# Mutating a nanobody against a DUF2087 protein

The starting design is a nanobody (VHH) modelled against a DUF2087 domain-containing protein from Catenuloplanes. Every structure and every effect on binding described here is computed rather than measured.

Target sequence, possibly one domain of the full protein: MSDADDAAVRTFVRDGRLTAMPGKLSRRRAVLDHLARASFAPGRRYREPEINDILRAWCDGVPGVDHVAIRRYLIDLDILAREDGLYWRAYEA

Starting nanobody: QVQLQESGGGLVQAGGSLRLSCTVSGRTRNTVYMGWFRQAAGKGREFVAAMLIGSGTEYHTDSVKGRFTISKDSAKNTMYLQMNSLKPEDTAVYYCAHLRIFNPDTGDVEFANWGQGTQVTVSS

This is the structural model for those sequences.
């Protein structure tokens, strides 16, 4: 993990929650990579209700950040994969 | 800090019932699952039952399915384990836990806060 990635996590993550969603793509990727490593077991398939509960724990009560947006970013950034309602970490088959 | 306190353990005859309680105090943010684990003398801690806090989806190890029920009362910050049809094999120290990464298929846990434990003894 680079120094810039560490700084992004320190800025945008506190007490296991997002403080805000980073606007810059490199920071957003670093923060969401951190979230995924802290949230999802390698090799496990997750159903959407479970993903939603996990992501709500990161953003409940944070203005301007919701679990649907986080889930979409995780997919769009290829951090999670999805097929037929199941989700998994894209690199930990 | 999250603090977990179990109660309700004791001695019961086989076929009987007990209800364990787990009261939570302190910060509970970033917790996804609530659950119960147990440790028999000379053995490792094993998964018993768990629940997703948000959706209420329940998971049970095979040996307790149909006999144990996990539930919660959010107003009291309390989780319960209702144990029916108890067997001597259920004798153990029971721990409640708040979990972040948990695999219900294997029982593996990576991040958890544990209670102190309560003894359940089932006599034949």
């Amino acid at each position: 993990m680079s120094d810039a990635d560490d700084a992004a996590v320190r800025t945008f993550v506190r007490d296991g929650r997002l403080t805000a969603m980073p606007g810059k793509l490199s920071r957003r990727r670093a923060v969401l990579d951190h979230l995924a490593r802290a949230s999802f077991a390698p090799g496990r398939r997750y159903r959407e209700p479970e993903i939603n509960d996990i992501l709500r724990a990161w953003c409940d009560g944070v203005p301007g950040v919701d679990h649907v947006a986080i889930r979409r970013y995780l997919i769009d950034l290829d951090i999670l994969a999805r097929e037929d309602g199941l989700y998994w970490r894209a690199y930990e088959a | 800090q999250v603090q977990l306190q179990e109660s309700g353990g004791g001695l019961v005859q086989a076929g009987g019932s007990l209800r364990l309680s787990c009261t939570v105090s302190g910060r509970t943010r970033n917790t996804v699952y609530m659950g119960w684990f147990r440790q028999a003398a000379g053995k490792g801690r094993e998964f018993v039952a768990a629940m997703l806090i948000g959706s209420g989806t329940e998971y049970h190890t095979d040996s307790v399915k149909g006999r144990f029920t996990i539930s919660k009362d959010s107003a009291k910050n309390t989780m319960y384990l209702q144990m029916n049809s108890l067997k001597p094999e259920d004798t153990a120290v029971y721990y409640c836990a708040h979990l972040r990464i948990f695999n219900p298929d294997t029982g593996d846990v990576e991040f958890a806060n544990w209670g102190q434990g309560t003894q359940v003894t089932v006599s034949s």

Residues are numbered sequentially along each chain, without an antibody numbering scheme.

All three binding loops reach the target. In CDR1, Arg27 forms a salt bridge with target Asp15, while Arg29 and Asn30 rest on target Arg17 and Gly16. Val32 meets target Ile54, and Tyr33 hydrogen-bonds to target Arg44 and Glu50. CDR2 lies against a target helix, with Leu52 on Glu50 and Ser55 hydrogen-bonded to Asp53. In CDR3, Ile101 covers target Ala38, Ser39 and Ala41, while Phe102, Asn103 and Pro104 gather around target Arg44.

Each round mutates the baseline, the best design so far, and is compared with it.

## Round 1: Val32→Ser + Leu52→Arg + Arg100→Val

This variant ranks far lower and yields no reliable model of the complex. In the baseline, Val32 and Leu52 lie against the target helix at Ile54 and Glu50, while Arg100 in CDR3 only grazes target Gly16, Ala38 and Ser39. Replacing two hydrophobic side chains with polar ones may spoil the packing, though no single mutation can be blamed. The starting design remains the baseline.

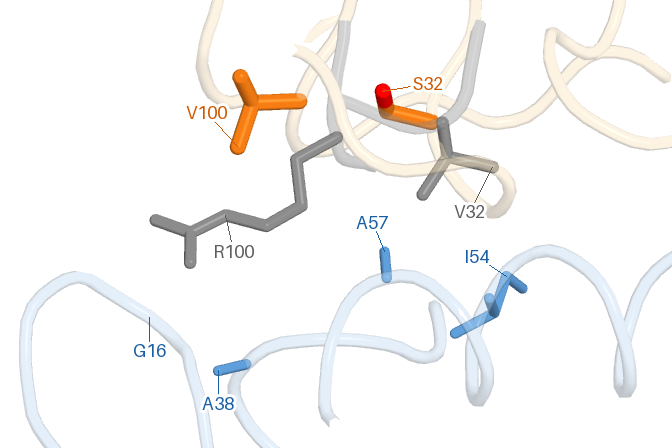
Arg100→Val and Val32→Ser, overlaid on the earlier pose near target Gly16, Ala38, Ile54 and Ala57, with old side chains gray, new ones orange and target residues blue. The close-ups each come from a single predicted structure, whose polar contacts are dashed; the description keeps to bonds found in a majority of the models.

## Round 2: Leu52→Met

Leu52→Met is predicted to bind far more tightly. Leucine at this CDR2 position packs only against target Glu50, whereas methionine also reaches Asp53 and Ile54. Its longer, unbranched side chain probably follows the helix surface better.

Elsewhere, nanobody Tyr59 gains a hydrogen bond to target Arg44, while Arg27 loses its salt bridge and Tyr33 its bond to target Glu50. Met52 joins the baseline.

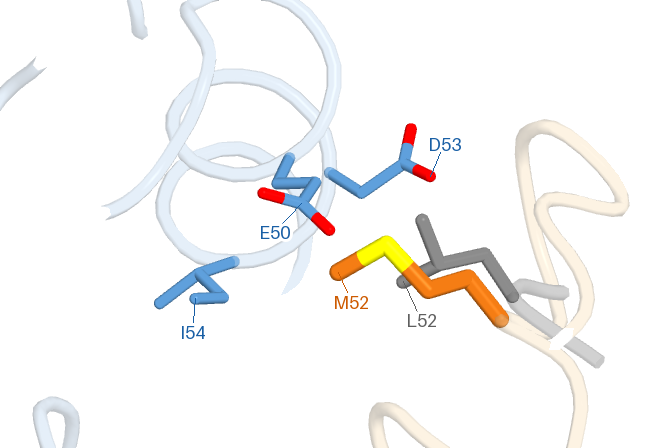
Leu52→Met beside target Glu50, Asp53 and Ile54.

## Round 3: Arg29→Lys + Asn103→Tyr + Pro104→Ala

Together these are predicted to be severely damaging, and the model cannot place the nanobody with confidence. Arg29 in CDR1 now makes a salt bridge with target Asp15 in the baseline, and Asn103 and Pro104 pack against target Arg44. Lysine keeps the charge, but tyrosine adds bulk and alanine removes proline's rigidity, so CDR3 may lose its fit. None is kept.

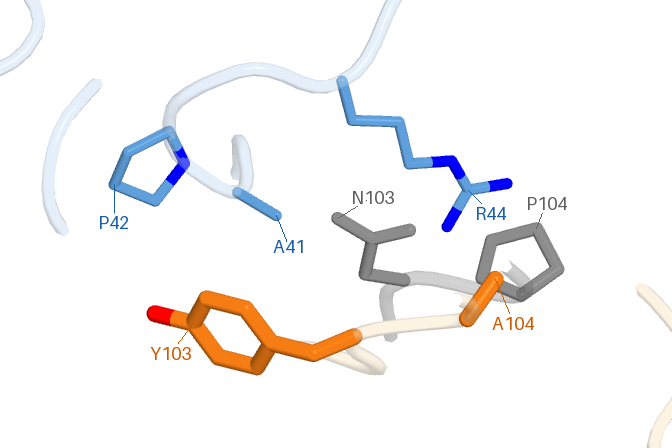
Asn103→Tyr and Pro104→Ala near target Ala41, Pro42 and Arg44.

## Round 4: Phe102→Thr

With Phe102→Thr alone, the design ranks far lower and has no dependable pose. Phe102 hydrogen-bonds to target Arg44 through its backbone, which threonine could also do, so that contact does not explain the result. A side chain that branches close to the backbone might alter the shape of CDR3. Phe102 stays.

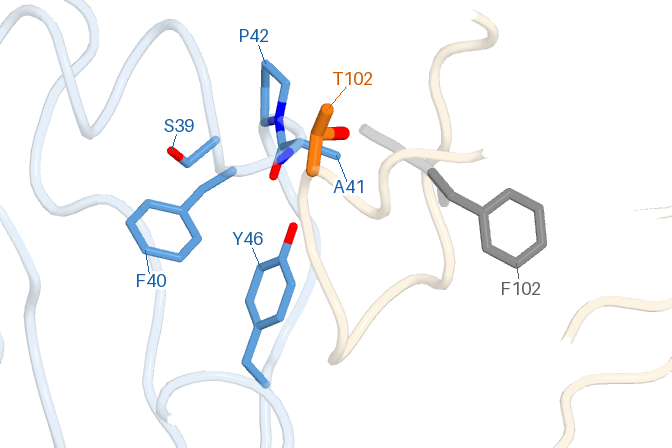
Phe102→Thr, overlaid on the earlier pose near target Phe40, Ala41, Pro42 and Tyr46.

## Round 5: Arg100→Met + Phe111→Ile

The pair is predicted to bind far more weakly, with no convincing complex. Both CDR3 residues only brush the target, Arg100 at Gly16, Ala38 and Ser39 and Phe111 at Ala38. Such light contacts explain little, although either residue could help support the loop. Both mutations are dropped.

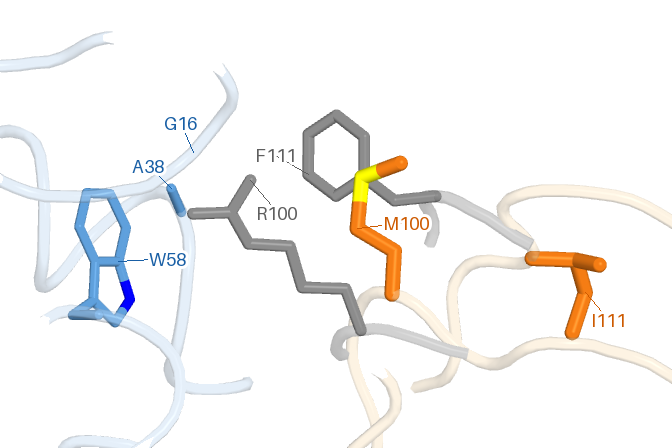
Arg100→Met and Phe111→Ile, overlaid on the earlier pose near target Gly16, Ala38 and Trp58.

## Round 6: Met52→Tyr + Tyr59→Arg

These CDR2 mutations rank far below the baseline and leave the pose uncertain. Met52 fits along the target helix, and Tyr59 hydrogen-bonds to target Arg44 and Glu50. A rigid ring may not fit where methionine does, and Arg59 would bring positive charge near target Arg44. Either could be responsible, and neither is kept.

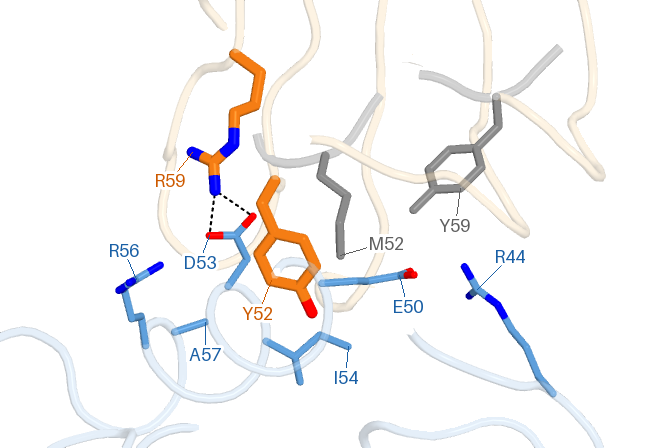
Met52→Tyr and Tyr59→Arg near target Arg44, Glu50, Asp53 and Ile54.

## Round 7: Tyr59→His

On its own, Tyr59→His is predicted to be highly damaging, and no trustworthy pose emerges. Tyrosine's hydroxyl can both accept and donate hydrogen bonds, which suits the oppositely charged target residues Arg44 and Glu50. Histidine is also polar and aromatic, but it is shorter and may not reach them. The baseline keeps Tyr59.

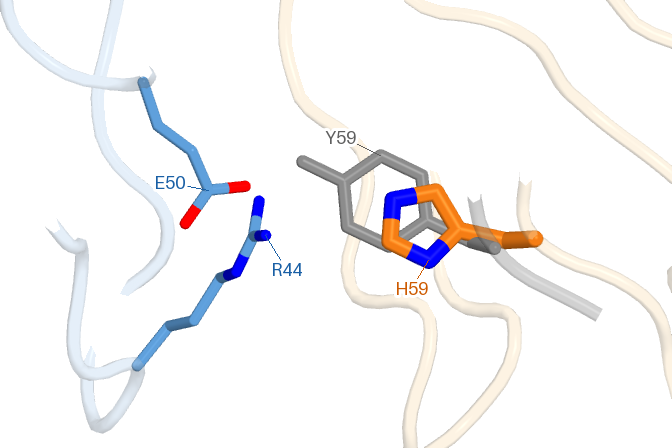
Tyr59→His beside target Arg44 and Glu50.

## Round 8: Met52→Leu + Ser55→Thr

This combination ranks far lower, without a credible docked model. Returning to leucine undoes the gain of round 2. Ser55 hydrogen-bonds to target Asp53 through both backbone and side chain, and threonine keeps the hydroxyl while adding a methyl group. Since Leu52 has a pose in the starting design, that methyl may add a cost of its own. The baseline stands.

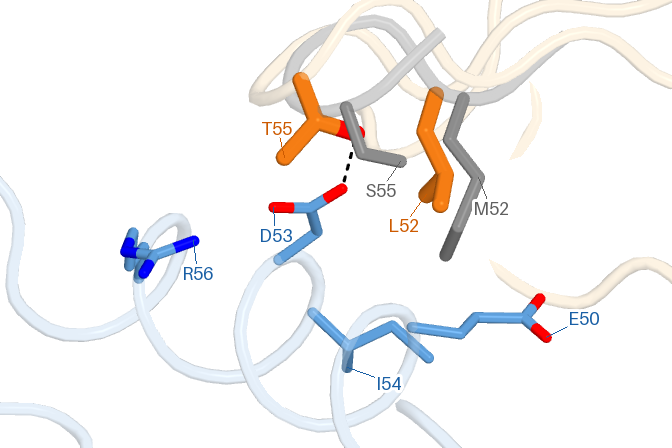
Met52→Leu and Ser55→Thr near target Glu50, Asp53, Ile54 and Arg56.

## Round 9: Tyr33→Ile

Predicted binding is far weaker with Tyr33→Ile, and the nanobody's placement becomes unreliable. Tyr33 in CDR1 hydrogen-bonds to target Arg44, which isoleucine's side chain cannot do. As with Tyr59, a long side chain with a polar tip seems to suit this charged patch. Tyr33 is retained.

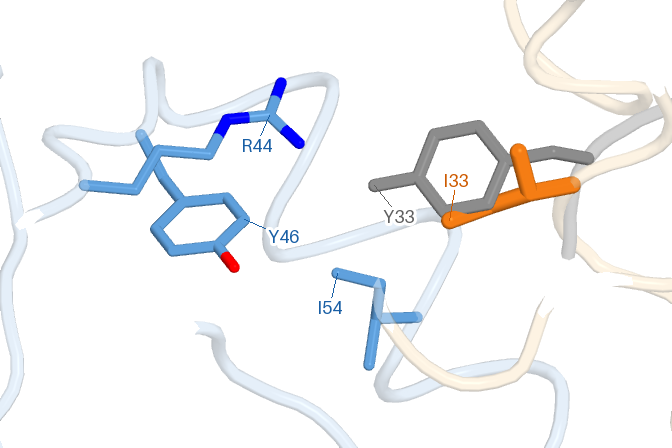
Tyr33→Ile near target Arg44, Tyr46 and Ile54.

## Round 10: Ser55→Phe + Ile101→Leu

The variant ranks far lower, although it does keep a pose. Phe55 preserves the backbone hydrogen bond to target Asp53 but trades serine's side-chain bond for packing on target Asp53 and Arg56. In CDR3, Leu101 gives up target Ala38 and picks up Phe40. Leaving a carboxylate without its hydroxyl partner is a plausible cost, but the two effects cannot be separated. Neither mutation is carried forward.

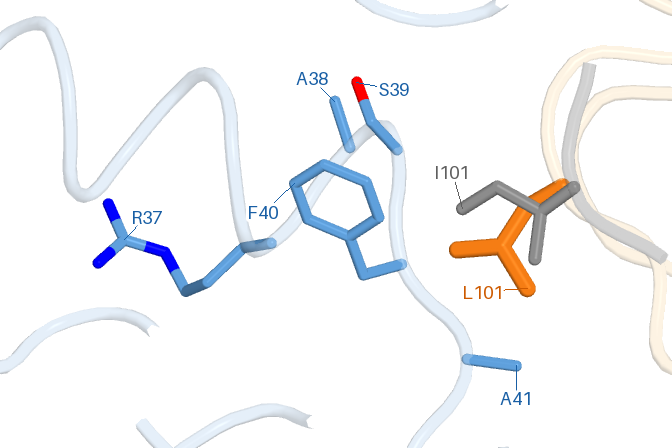
Ile101→Leu beside target Ala38, Ser39, Phe40 and Ala41.

## Round 11: Asn30→Trp + Met52→Arg

These mutations are predicted to be very damaging, and the complex cannot be modelled with confidence. Asn30 in CDR1 hydrogen-bonds to the backbone of target Gly16, where tryptophan would be much bulkier. Arg52, also part of round 1, puts a charge where methionine covers the hydrophobic target Ile54. Both are plausible causes, and the baseline is unchanged.

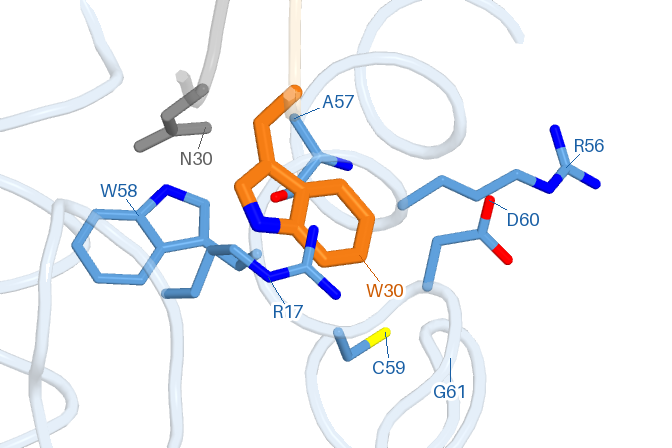
Asn30→Trp, overlaid on the earlier pose near target Arg17, Ala57, Trp58 and Asp60.

## Round 12: Gly54→Arg + Ile101→Val

The double mutant is predicted to bind more tightly. Nanobody Gly54 in CDR2 scarcely reaches target Asp53, whereas Arg54 packs against target Arg56 and Asp60 and forms a salt bridge with the latter. That pairing may outweigh the like charge of target Arg17 nearby. The smaller Val101 keeps target Ser39 and Ala41 but loses Ala38.

Nanobody Arg27 also regains its salt bridge with target Asp15, while Asn30 loses its hold on target Gly16. The gain belongs to the pair, and both mutations enter the baseline.

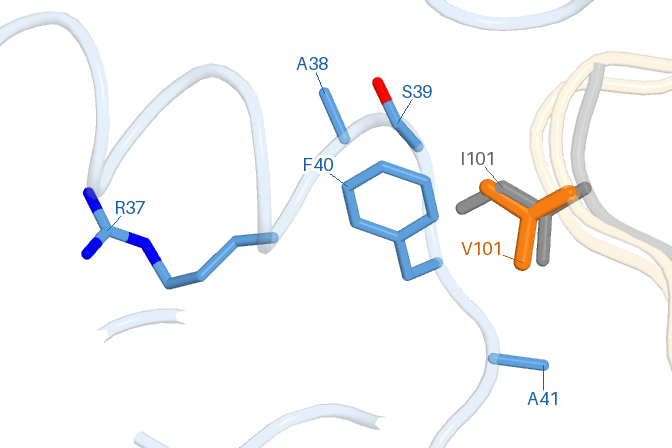
Ile101→Val beside target Ala38, Ser39 and Ala41.

## Round 13: Asn30→Pro + Glu58→Thr

This pair ranks lower. Asn30 now only skims target Asp15 and Gly16, whereas Pro30 packs against target Arg17 and Ala57, and nanobody Val101 picks up target Ala38. Position 58 in CDR2 makes no lasting contact as either glutamate or threonine. With packing added, the contacts do not account for the decline. The variant is set aside.

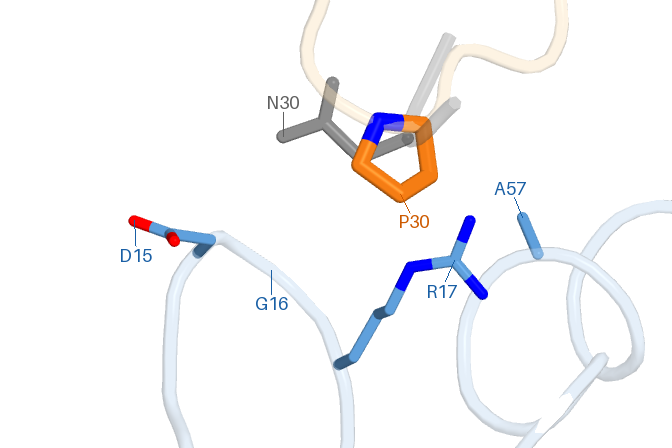
Asn30→Pro near target Asp15, Gly16, Arg17 and Ala57.

## Round 14: Asn30→Tyr + Ser55→Lys + Phe102→Tyr

The three together are predicted to bind far more weakly, with no settled pose. Tyr30 adds bulk at the lightly touching CDR1 edge, and Tyr102 adds a hydroxyl to the residue whose backbone holds target Arg44. Lys55 could in principle pair with target Asp53, but it may be too long to replace serine's close hydrogen bond. The cause is unresolved, and all three are discarded.

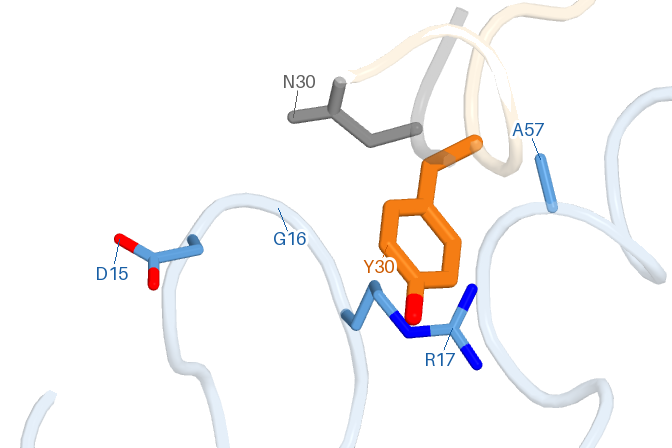
Asn30→Tyr, overlaid on the earlier pose near target Asp15, Gly16, Arg17 and Ala57.

## Round 15: Arg27→Gln + Phe102→Ala + Glu110→Arg

Here the design ranks far lower but retains a pose. Neutral Gln27 loses the salt bridge to target Asp15. Ala102 keeps the backbone hydrogen bond to target Arg44, so that bond does not require a ring. In CDR3, Arg110 hydrogen-bonds to the backbone of target Arg37, a residue that Glu110 hardly touches.

Nanobody Tyr59 and Pro104 also stop packing against target Glu50 and Arg44, respectively. The combined losses appear to outweigh the new bond, and the baseline holds.

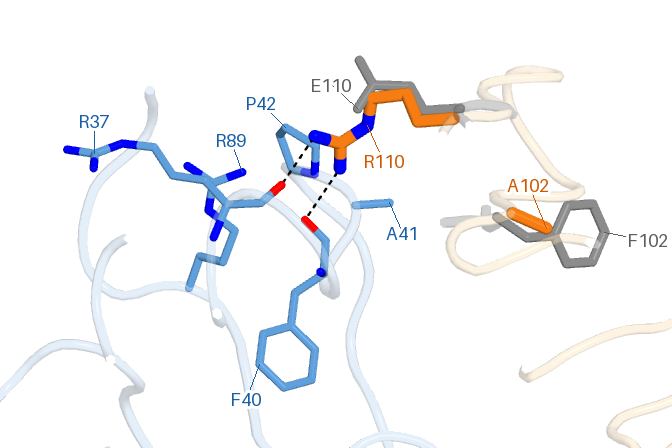
Phe102→Ala and Glu110→Arg near target Arg37, Phe40, Ala41 and Pro42.

## Round 16: Asn30→Pro + Leu99→Gly + Val109→Ala

This set is predicted to be advantageous. Pro30 again replaces asparagine's glancing contacts with packing on target Arg17 and Ala57, and nanobody Arg29 gains packing on target Asp15. Positions 99 and 109 in CDR3 make no steady target contact before or after, so their smaller side chains may act through loop shape.

Pro30 is also in the lower-ranked variant of round 13, built on the same baseline, so the accompanying mutations matter. All three are carried forward.

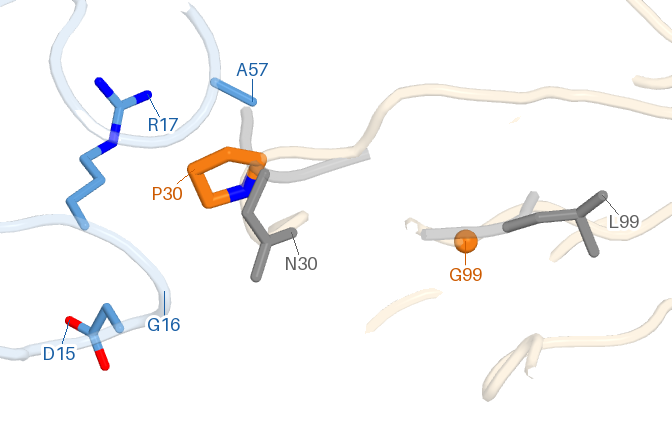
Asn30→Pro and Leu99→Gly, with target Asp15, Gly16, Arg17 and Ala57.

## Round 17: Arg54→Asn

Arg54→Asn is predicted to bind more weakly. Nanobody Arg54 packs against target Asp53 and Arg56 and forms a salt bridge with Asp60, while the short, neutral asparagine only brushes Asp53. Met52 also loses target Ile54, and Tyr59 its hydrogen bond to target Arg44. This single mutation suggests that arginine's reach and charge are worth the like charge of target Arg56 close by. Arg54 stays.

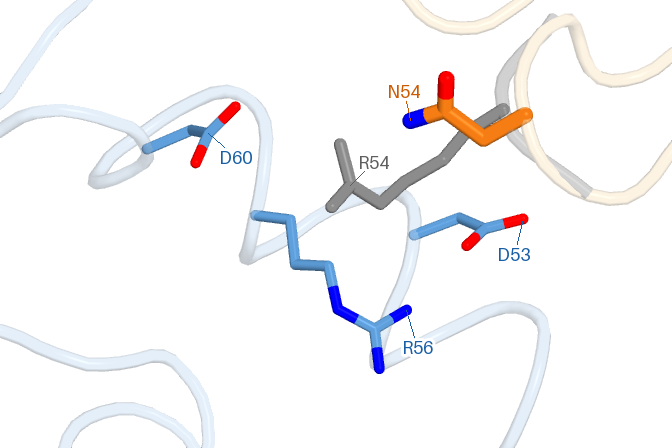
Arg54→Asn near target Asp53, Arg56 and Asp60.

## The resulting design

The best design comes from round 16 and carries Asn30→Pro + Leu52→Met + Gly54→Arg + Leu99→Gly + Ile101→Val + Val109→Ala. It ranks far higher than the start, and its interface is predicted with confidence. In this model, the unmutated nanobody Arg100 also hydrogen-bonds to the backbone of target Gly16 and packs against target Trp58.

Final nanobody: QVQLQESGGGLVQAGGSLRLSCTVSGRTRPTVYMGWFRQAAGKGREFVAAMMIRSGTEYHTDSVKGRFTISKDSAKNTMYLQMNSLKPEDTAVYYCAHGRVFNPDTGDAEFANWGQGTQVTVSS

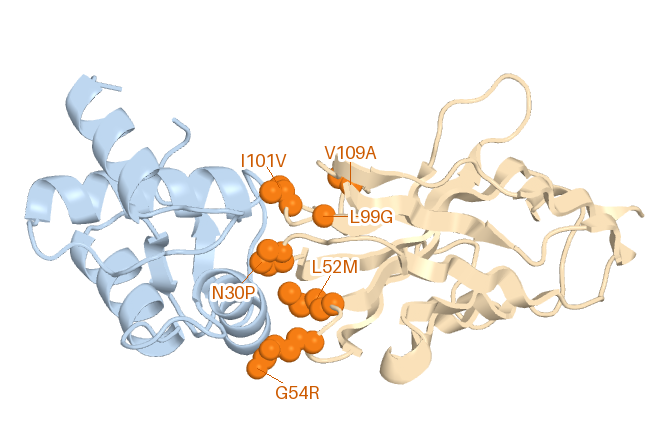
The whole final complex, with the target pale blue, the nanobody pale orange and side chains that differ from the start as orange spheres.

## What this target wants from a binder

Along the target helix, the predictions favor a flexible, hydrophobic methionine at nanobody position 52, spanning target Glu50, Asp53 and Ile54. They also favor a long, positive arginine at 54 that reaches target Asp60. Val32 and Ser55 complete this patch, and every variant replacing either ranks far lower, though always alongside other mutations.

Around target Arg44, the predictions favor hydrogen-bonding tyrosines at nanobody positions 33 and 59, together with the original Phe102, Asn103 and Pro104. At the edges, the best model pairs nanobody Arg27 and Arg29 with target Asp15 and uses compact side chains at 30 and 101, although neither Pro30 nor Val101 is tested alone.

The clearest things to avoid are shortening the tyrosines, putting threonine at 102 and removing the charge and reach of Arg54. Combinations with arginine or tyrosine at 52, large side chains at 30 or 55, or a replacement for Arg100 are also predicted to fare poorly.